The target is the competence protein TfoX from Bacilli: MKISDMKNLGAINEEKLNSVGIKSAEELQSIGTEKAYLLVKDLVDDEACLHFLYALEGAIQDIPKKDLTDQQRTELRKLYQRAK

The starting antibody Fv, numbered sequentially along each chain, is: VH: EVQLQQSGPELVQPGASVKISCKTSGYTYTSPYIHWVKQSHGKSLEWIGGIILTTGRTSYKQSFKDKATLTVDKSSSTAYMELNSLTSEDSAVYYCATGGFLYWGQGTLVTVSA VL: DILLTQSPAILSVSPGERVSFSCRASQSVDTNLHWFQQRINGSPRLLIEYASRSVSGIPSRFSGSGSGTDFTLTINSVESEDIADYYCQQSRNFPYTFGSGTKLEIK

The predicted pose of the binder on its target:
């Protein structure tokens, strides 16, 4: 399945993920949100933002990013701050 | 830190079933995808399939689709693999792994006695 | 399924030597090729991901190269703790597949 067919992720996000070797929804699922975020941040887009983390996690869970829980968003913010 | 703890070794008779557990810990913010991998004695690793811990969605290698059943218990953060209709060819070490194979369980030896 | 062929089956070297492991894929896997170490009685350990990317906590003596069908894992100065089996694995196509393995022995 193409990454751009997932929730929350469009063609721009797909291009960034593809450029680091993540070329399918299944591979994104396999490596998980943290690794995908760090690969993109470290290799392609040093300005990768918190909303990208939300988009990735929502996509893997197959929910809109707005439907992430407050606890999930809090934990993703901690990851975001640690990665700066 | 992320850890995967598997259930202990199993000695079983042909035709029986076995259920292996993989308890995850150290995840606080993401839903891990749990891979299952077979390693027969003296042979390489073979991917069986995987399951998303929070949703229970599965994927299987086609050759294992009738052999293995993957399930989860969200409340205990535990993934399970059941192997049915065991034969001597199912004797192997079975691993769970996550984070795109970054983290591995310790392995579960299944021995199917003749 | 994508077949990964590792050669040679056994490498025997002295401490301090440079050693290279070969993995050849039956069709292109782009850079979606990863390397693992497995010590006796141990679980696999990820060494290199996406052909050449370092993994946190792995000694810098391990490096990887290649793309498409031909890949190499290199240990630039072998240590006694490197005695293990080494596997390549591809994630480009389902099902994921592993190579046949190369055993490293230290003289």
């Amino acid at each position: 399945m193409k990454i751009s067919d997932m929730k929350n992720l469009g063609a721009i996000n797909e291009e960034k993920l593809n450029s680091v070797g993540i070329k399918s929804a299944e591979e994104l699922q396999s490596i998980g949100t943290e690794k995908a975020y760090l690969l993109v941040k470290d290799l392609v887009d040093d300005e990768a933002c918190l909303h990208f983390l939300y988009a990735l996690e929502g996509a893997i869970q197959d929910i809109p990013k707005k439907d992430l829980t407050d606890q999930q968003r809090t934990e993703l913010r901690k990851l975001y701050q640690r990665a700066k | 830190e992320v850890q995967l703890q598997q259930s202990g070794p199993e000695l079983v008779q042909p035709g029986a079933s076995v259920k292996i557990s993989c308890k995850t810990s150290g995840y606080t913010y993401t839903s891990p995808y749990i891979h299952w991998v077979k390693q027969s004695h003296g042979k390489s690793l073979e991917w069986i399939g995987g399951i998303i811990l929070t949703t229970g969605r599965t994927s299987y290698k086609q050759s294992f689709k009738d052999k293995a059943t993957l399930t989860v218990d969200k409340s205990s953060s535990t993934a399970y693999m059941e192997l049915n209709s065991l034969t001597s060819e199912d004797s192997a070490v079975y691993y769970c792994a996550t984070g795109g194979f970054l983290y591995w369980g310790q392995g579960t030896l299944v021995t199917v006695s003749a | 399924d994508i077949l990964l062929t590792q050669s040679p089956a056994i490498l025997s070297v002295s401490p301090g030597e440079r050693v290279s492991f070969s993995c050849r894929a039956s069709q292109s896997v782009d850079t979606n090729l990863h390397w693992f170490q497995q010590r006796i009685n141990g679980s696999p350990r990820l060494l290199i991901e996406y052909a050449s990317r370092s993994v946190s906590g792995i000694p810098s003596r391990f490096s990887g190269s290649g793309s498409g069908t031909d890949f190499t894992l290199t240990i630039n100065s072998v240590e006694s703790e490197d005695i293990a089996d080494y596997y390549c694995q591809q994630s480009r196509n389902f099902p994921y597949t592993f190579g046949s393995g190369t055993k490293l022995e230290i003289k």

All structures and outcomes described here are computational predictions, and none has been measured.

The first step makes four light-chain mutations: D30→N, N32→L, S91→F and Y96→L. Light D30 forms a salt bridge with target K23, light N32 and S91 hydrogen-bond to target E27, and light Y96 grazes target E26, E27 and S30. Light N32 also bonds to the backbone of target G21. The variant scores far below the starting design, which remains the template. It has no reliable pose, but removing polar partners from two charged target residues is a likely cost.

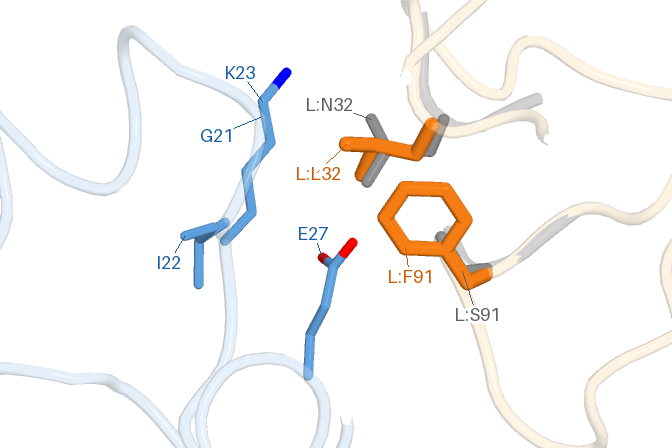
Light N32→L and S91→F, overlaid on the earlier pose, with old side chains gray, new ones orange, and target G21, I22, K23 and E27 blue. Throughout, dashed lines are the polar contacts of just the one model drawn; the discussion ignores those that don't recur across predictions.

Next come heavy I52→L, where the isoleucine rests against target Q29, and heavy G99→L, at the margin of target S30 and I31. Computed binding goes up sharply, and this becomes the template. Heavy L52 now lies against target I60, while heavy L99 still makes little contact. Heavy R57 gains hydrogen bonds to target Q29 and the I60 backbone, and light Y96 to the target E26 backbone, although a few contacts elsewhere disappear. The interface may be settling into a better fit, but neither leucine can be credited alone.

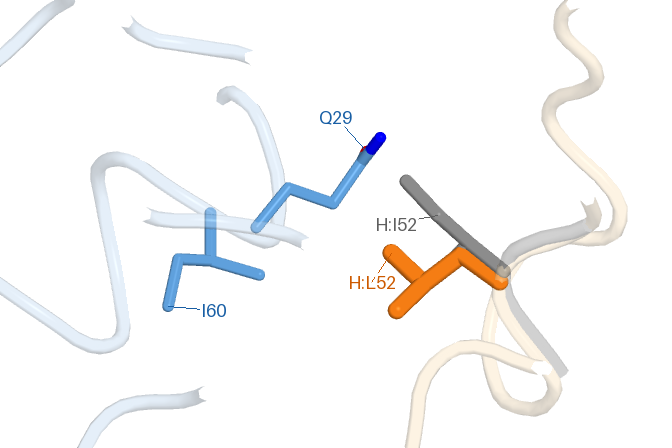
Heavy I52→L beside target Q29 and I60.

Heavy T55→N, R57→Q and L99→N are then combined with light T31→S. Of these, only heavy R57 is firmly engaged, through its bonds to target Q29 and I60. The result is predicted to bind much worse and is dropped. With no dependable pose, lost arginine bonds and added polarity at heavy 99 are only candidate explanations.

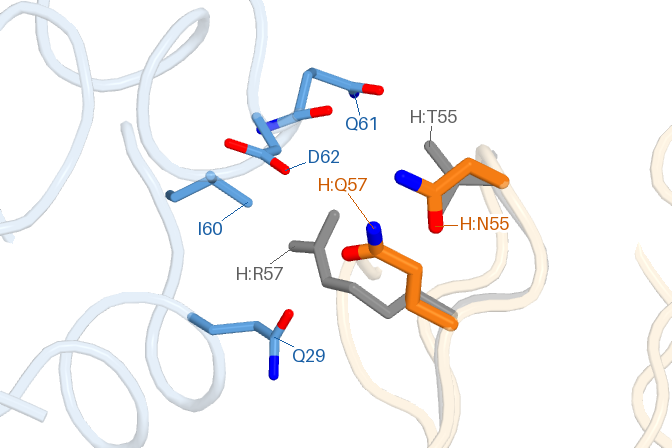
Heavy R57→Q and T55→N, overlaid on the earlier pose, with target Q29, I60, Q61 and D62.

Light S91→R, on its own, replaces a hydroxyl that bonds to target E27. The calculation strongly disfavors it, so the serine stays. Arginine would complement the glutamate's charge, yet no clear docking emerges, suggesting that there is too little room for it.

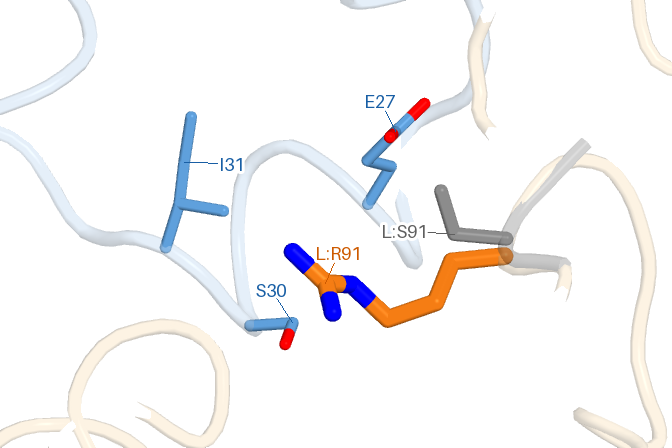
Light S91→R, overlaid on the earlier pose, near target E27, S30 and I31.

The following step pairs heavy G100→S with light Y96→D. The glycine, in CDR-H3, makes a backbone-to-backbone hydrogen bond with target S30, and the tyrosine bonds to the main chain of target E26. Computed binding drops steeply, and the template stands. The pose is uncertain, but a serine could crowd the close backbone approach, and an aspartate could be repelled by target E26 and E27.

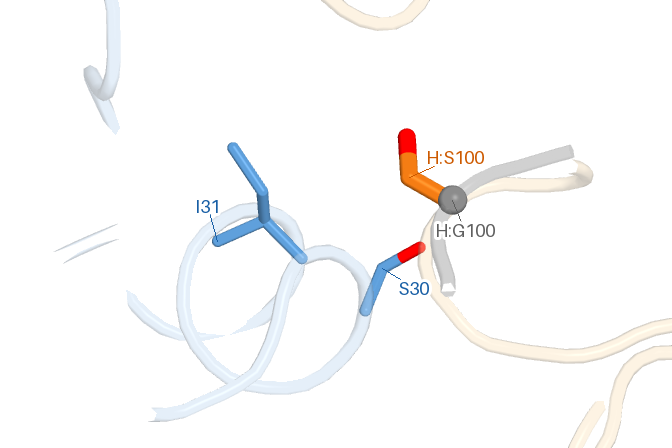
Heavy G100→S next to target S30 and I31.

Heavy Y29→L and G100→D arrive with light R53→W and S91→M. Heavy Y29 lies against target E34, K78 and L79 and hydrogen-bonds to R82, while the other three bond to target S30, V20 and E27, respectively. This set scores far below the template and is discarded. It cannot be placed reliably, perhaps because several anchoring points are disturbed at once.

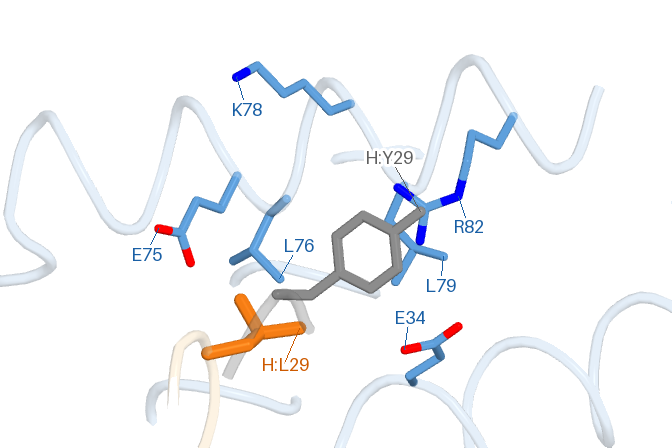
Heavy Y29→L among target E34, K78, L79 and R82.

Light Y96→F takes the hydroxyl off the tyrosine that bonds to the target E26 backbone. The mutation is expected to enhance affinity and joins the template. The phenyl ring sits against target E26 and S30, so packing appears able to replace the hydrogen bond.

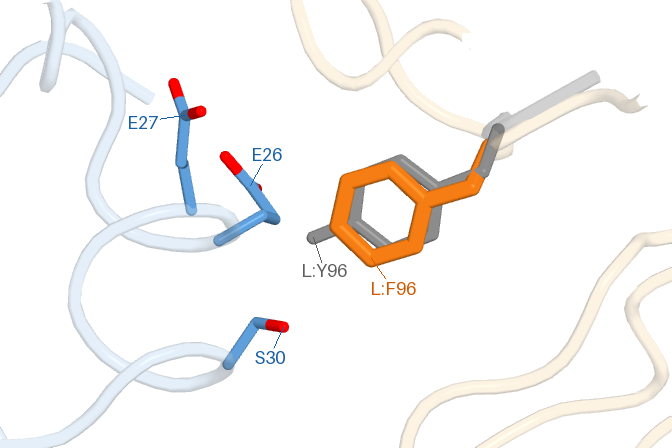
Light Y96→F with target E26, E27 and S30.

Heavy Y33→L exchanges a ring that covers target Q29 and S30 for a branched side chain. The variant is predicted to bind much worse, and the tyrosine is retained. Leucine reaches the same two residues, so the local contacts do not explain the loss. Heavy Y29, however, leaves target K78 and R82 for E75, hinting that the ring helps position CDR-H1.

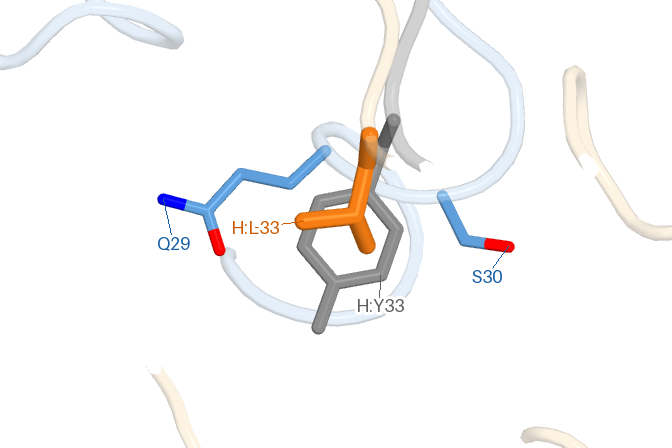
Heavy Y33→L against target Q29 and S30.

Another step combines heavy Y29→M and T54→L with light R53→F and R92→E. Heavy Y29 spans target E34, K78, L79 and R82, and heavy T54 brushes target Q61. Light R53 bonds to the target V20 backbone, and light R92 leans on the similarly charged target K23. The combination is strongly disfavored and set aside. Light E92 gains a salt bridge to target K23 and heavy L54 contacts target Q61, but light F53 disengages and heavy M29 keeps only target E34 and L79. Losing the tyrosine may outweigh the gains.

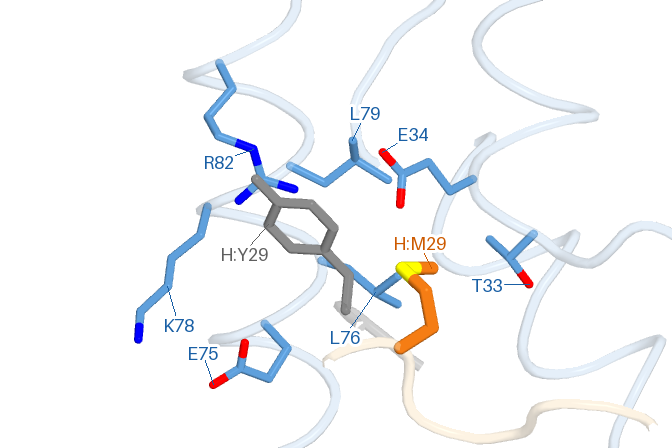
Heavy Y29→M with target E34, K78, L79 and R82.

Heavy Y29→K, L52→Y and T54→S are tried with light E49→W. Besides the tyrosine's site and the marginal threonine, this affects heavy L52's contact with target I60 and the salt bridge from light E49, a framework residue, to target K35. Computed binding falls a long way, and nothing is kept. No trustworthy pose remains to show which mutation is responsible.

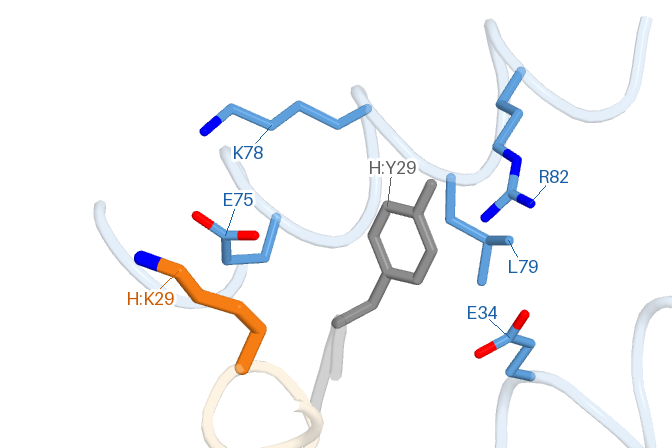
Heavy Y29→K, overlaid on the earlier pose, near target E34, K78, L79 and R82.

Then come heavy T55→N and R57→K with light V29→I and Y50→W. In the current template, the two heavy residues only skim the target around Q61. Light V29 has no stable contact, and light Y50 rests on target G21 and E27, hydrogen-bonding to the latter. The variant scores above the template and replaces it. Heavy N55 bonds to the target Q61 backbone, and heavy K57 forms a salt bridge with target D62. Light W50 bonds to the target G21 backbone and covers G21 and I31, while light I29 stays out of contact. Both the polar pairings and the larger ring plausibly contribute.

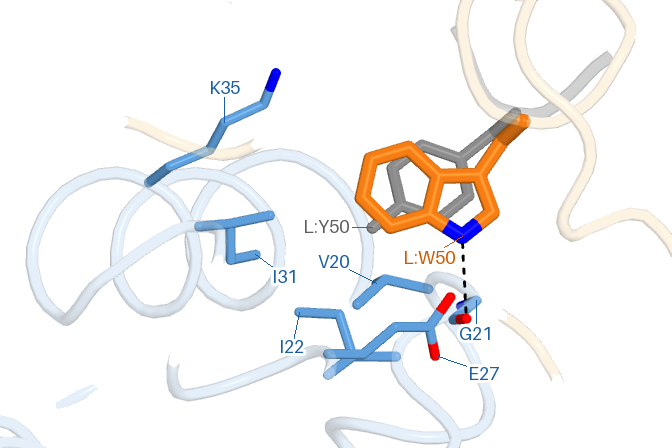
Light Y50→W with target G21, E27 and I31.

Light R92→N and F94→K alter two CDR-L3 residues that lie against target K23 and E26, respectively. Together they are expected to reduce affinity greatly, so neither is carried forward. Light K94 still meets target E26, though without a salt bridge, and light N92 loses contact. Packing may matter more here than nominal charge.

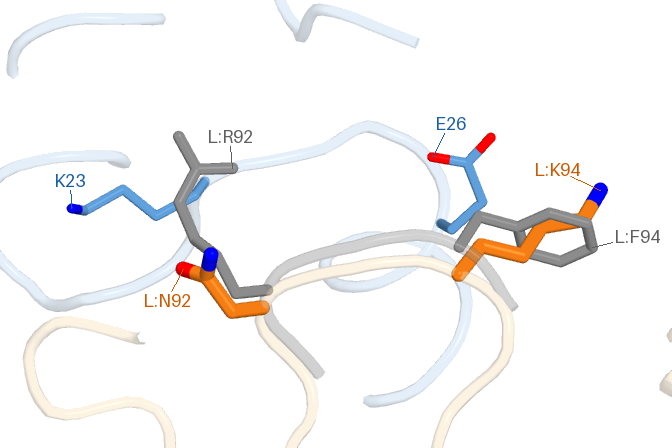
Light R92→N and F94→K beside target K23 and E26.

Light R53→Q shortens the side chain that bonds to the target V20 backbone. Computed binding is essentially unchanged, and the template keeps arginine. The glutamine makes no lasting contact, but light W50 gains a bond to target E27, so the lost interaction is probably either minor or compensated.

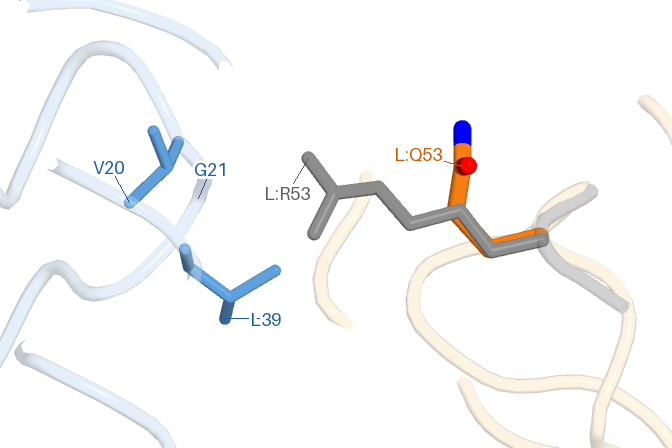
Light R53→Q near target V20, G21 and L39.

Light E49→D trims one methylene from the partner of target K35. It scores about level with the template and is not adopted. The salt bridge survives, suggesting that either acid can reach the lysine.

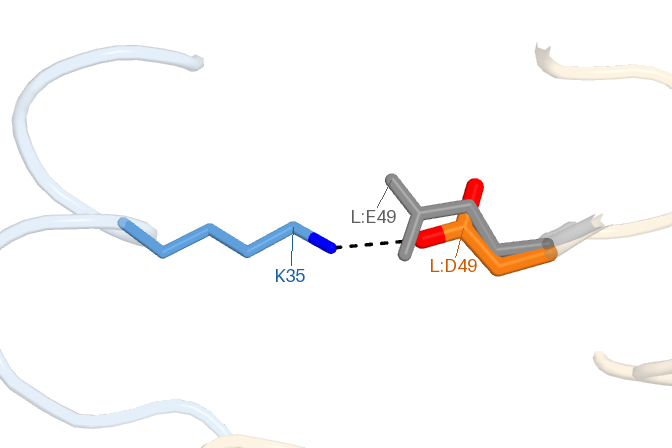
Light E49→D facing target K35.

Heavy Y29→F and Y33→W keep both positions aromatic. The first tyrosine contacts target E34, K78, L79 and R82, and the second now rests only on target Q29. The pair is predicted to bind far worse, leaving the template as it is. Heavy W33 covers target Q29 and S30, while heavy F29 shifts to target Q72 and E75. The hydroxyl may hold that ring in its site, although the tryptophan could also be at fault.

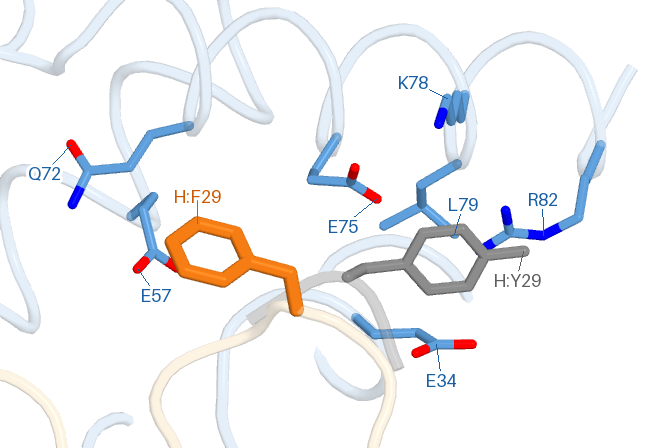
Heavy Y29→F among target E34, Q72, E75, K78, L79 and R82.

Light F96→Y restores the hydroxyl to the ring lying against target E26 and S30. The calculation has no clear preference, and phenylalanine stays. The tyrosine again bonds to the target E26 backbone, so phenylalanine's earlier advantage may depend on the surrounding residues.

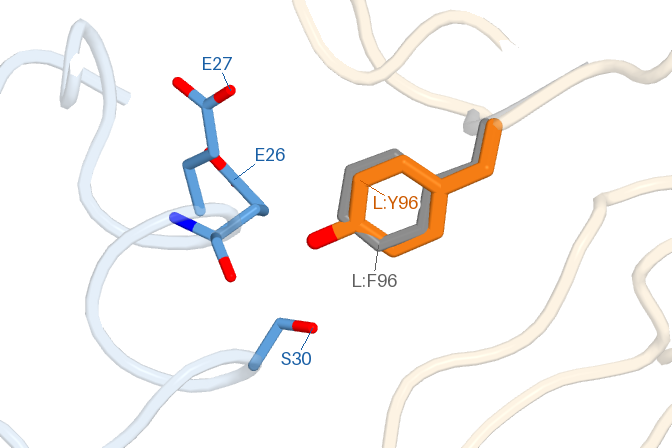
Light F96→Y with target E26, E27 and S30.

The best design carries heavy I52→L, T55→N, R57→K and G99→L with light V29→I, Y50→W and Y96→F. It has a confidently modelled interface and is predicted to bind far better than the start.

Its sequence is: VH: EVQLQQSGPELVQPGASVKISCKTSGYTYTSPYIHWVKQSHGKSLEWIGGILLTNGKTSYKQSFKDKATLTVDKSSSTAYMELNSLTSEDSAVYYCATLGFLYWGQGTLVTVSA VL: DILLTQSPAILSVSPGERVSFSCRASQSIDTNLHWFQQRINGSPRLLIEWASRSVSGIPSRFSGSGSGTDFTLTINSVESEDIADYYCQQSRNFPFTFGSGTKLEIK

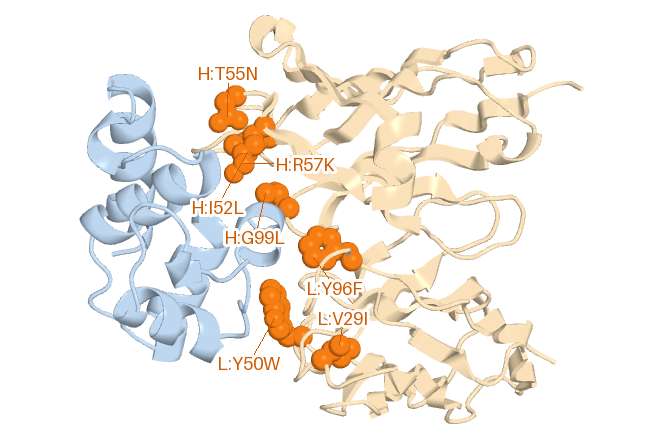
The whole final complex, with the target pale blue, the binder pale orange and the mutated side chains as orange spheres.

Against this target, the predictions favor small residues where the binder meets the helix bearing target E27 and S30: serine at light 91 and glycine at heavy 100, with further hydrogen bonds from light N32 and heavy H35. Around them they favor aromatic rings, namely tyrosines at heavy 29 and 33, tryptophan at light 50, phenylalanine at light 94, and phenylalanine or tyrosine at light 96. Leucines at heavy 52 and 99 are favored as a pair, and heavy N55 and K57 suit target Q61 and D62. Acids at light 30 and 49 meet target K23 and K35, while light 53 tolerates glutamine.

Many of these preferences rest on grouped mutations. The clearest things to avoid are arginine at light 91 and leucine at heavy 33, each disfavored alone. Every combination that replaces heavy Y29 or G100 also scores far lower, even one that adds a salt bridge elsewhere.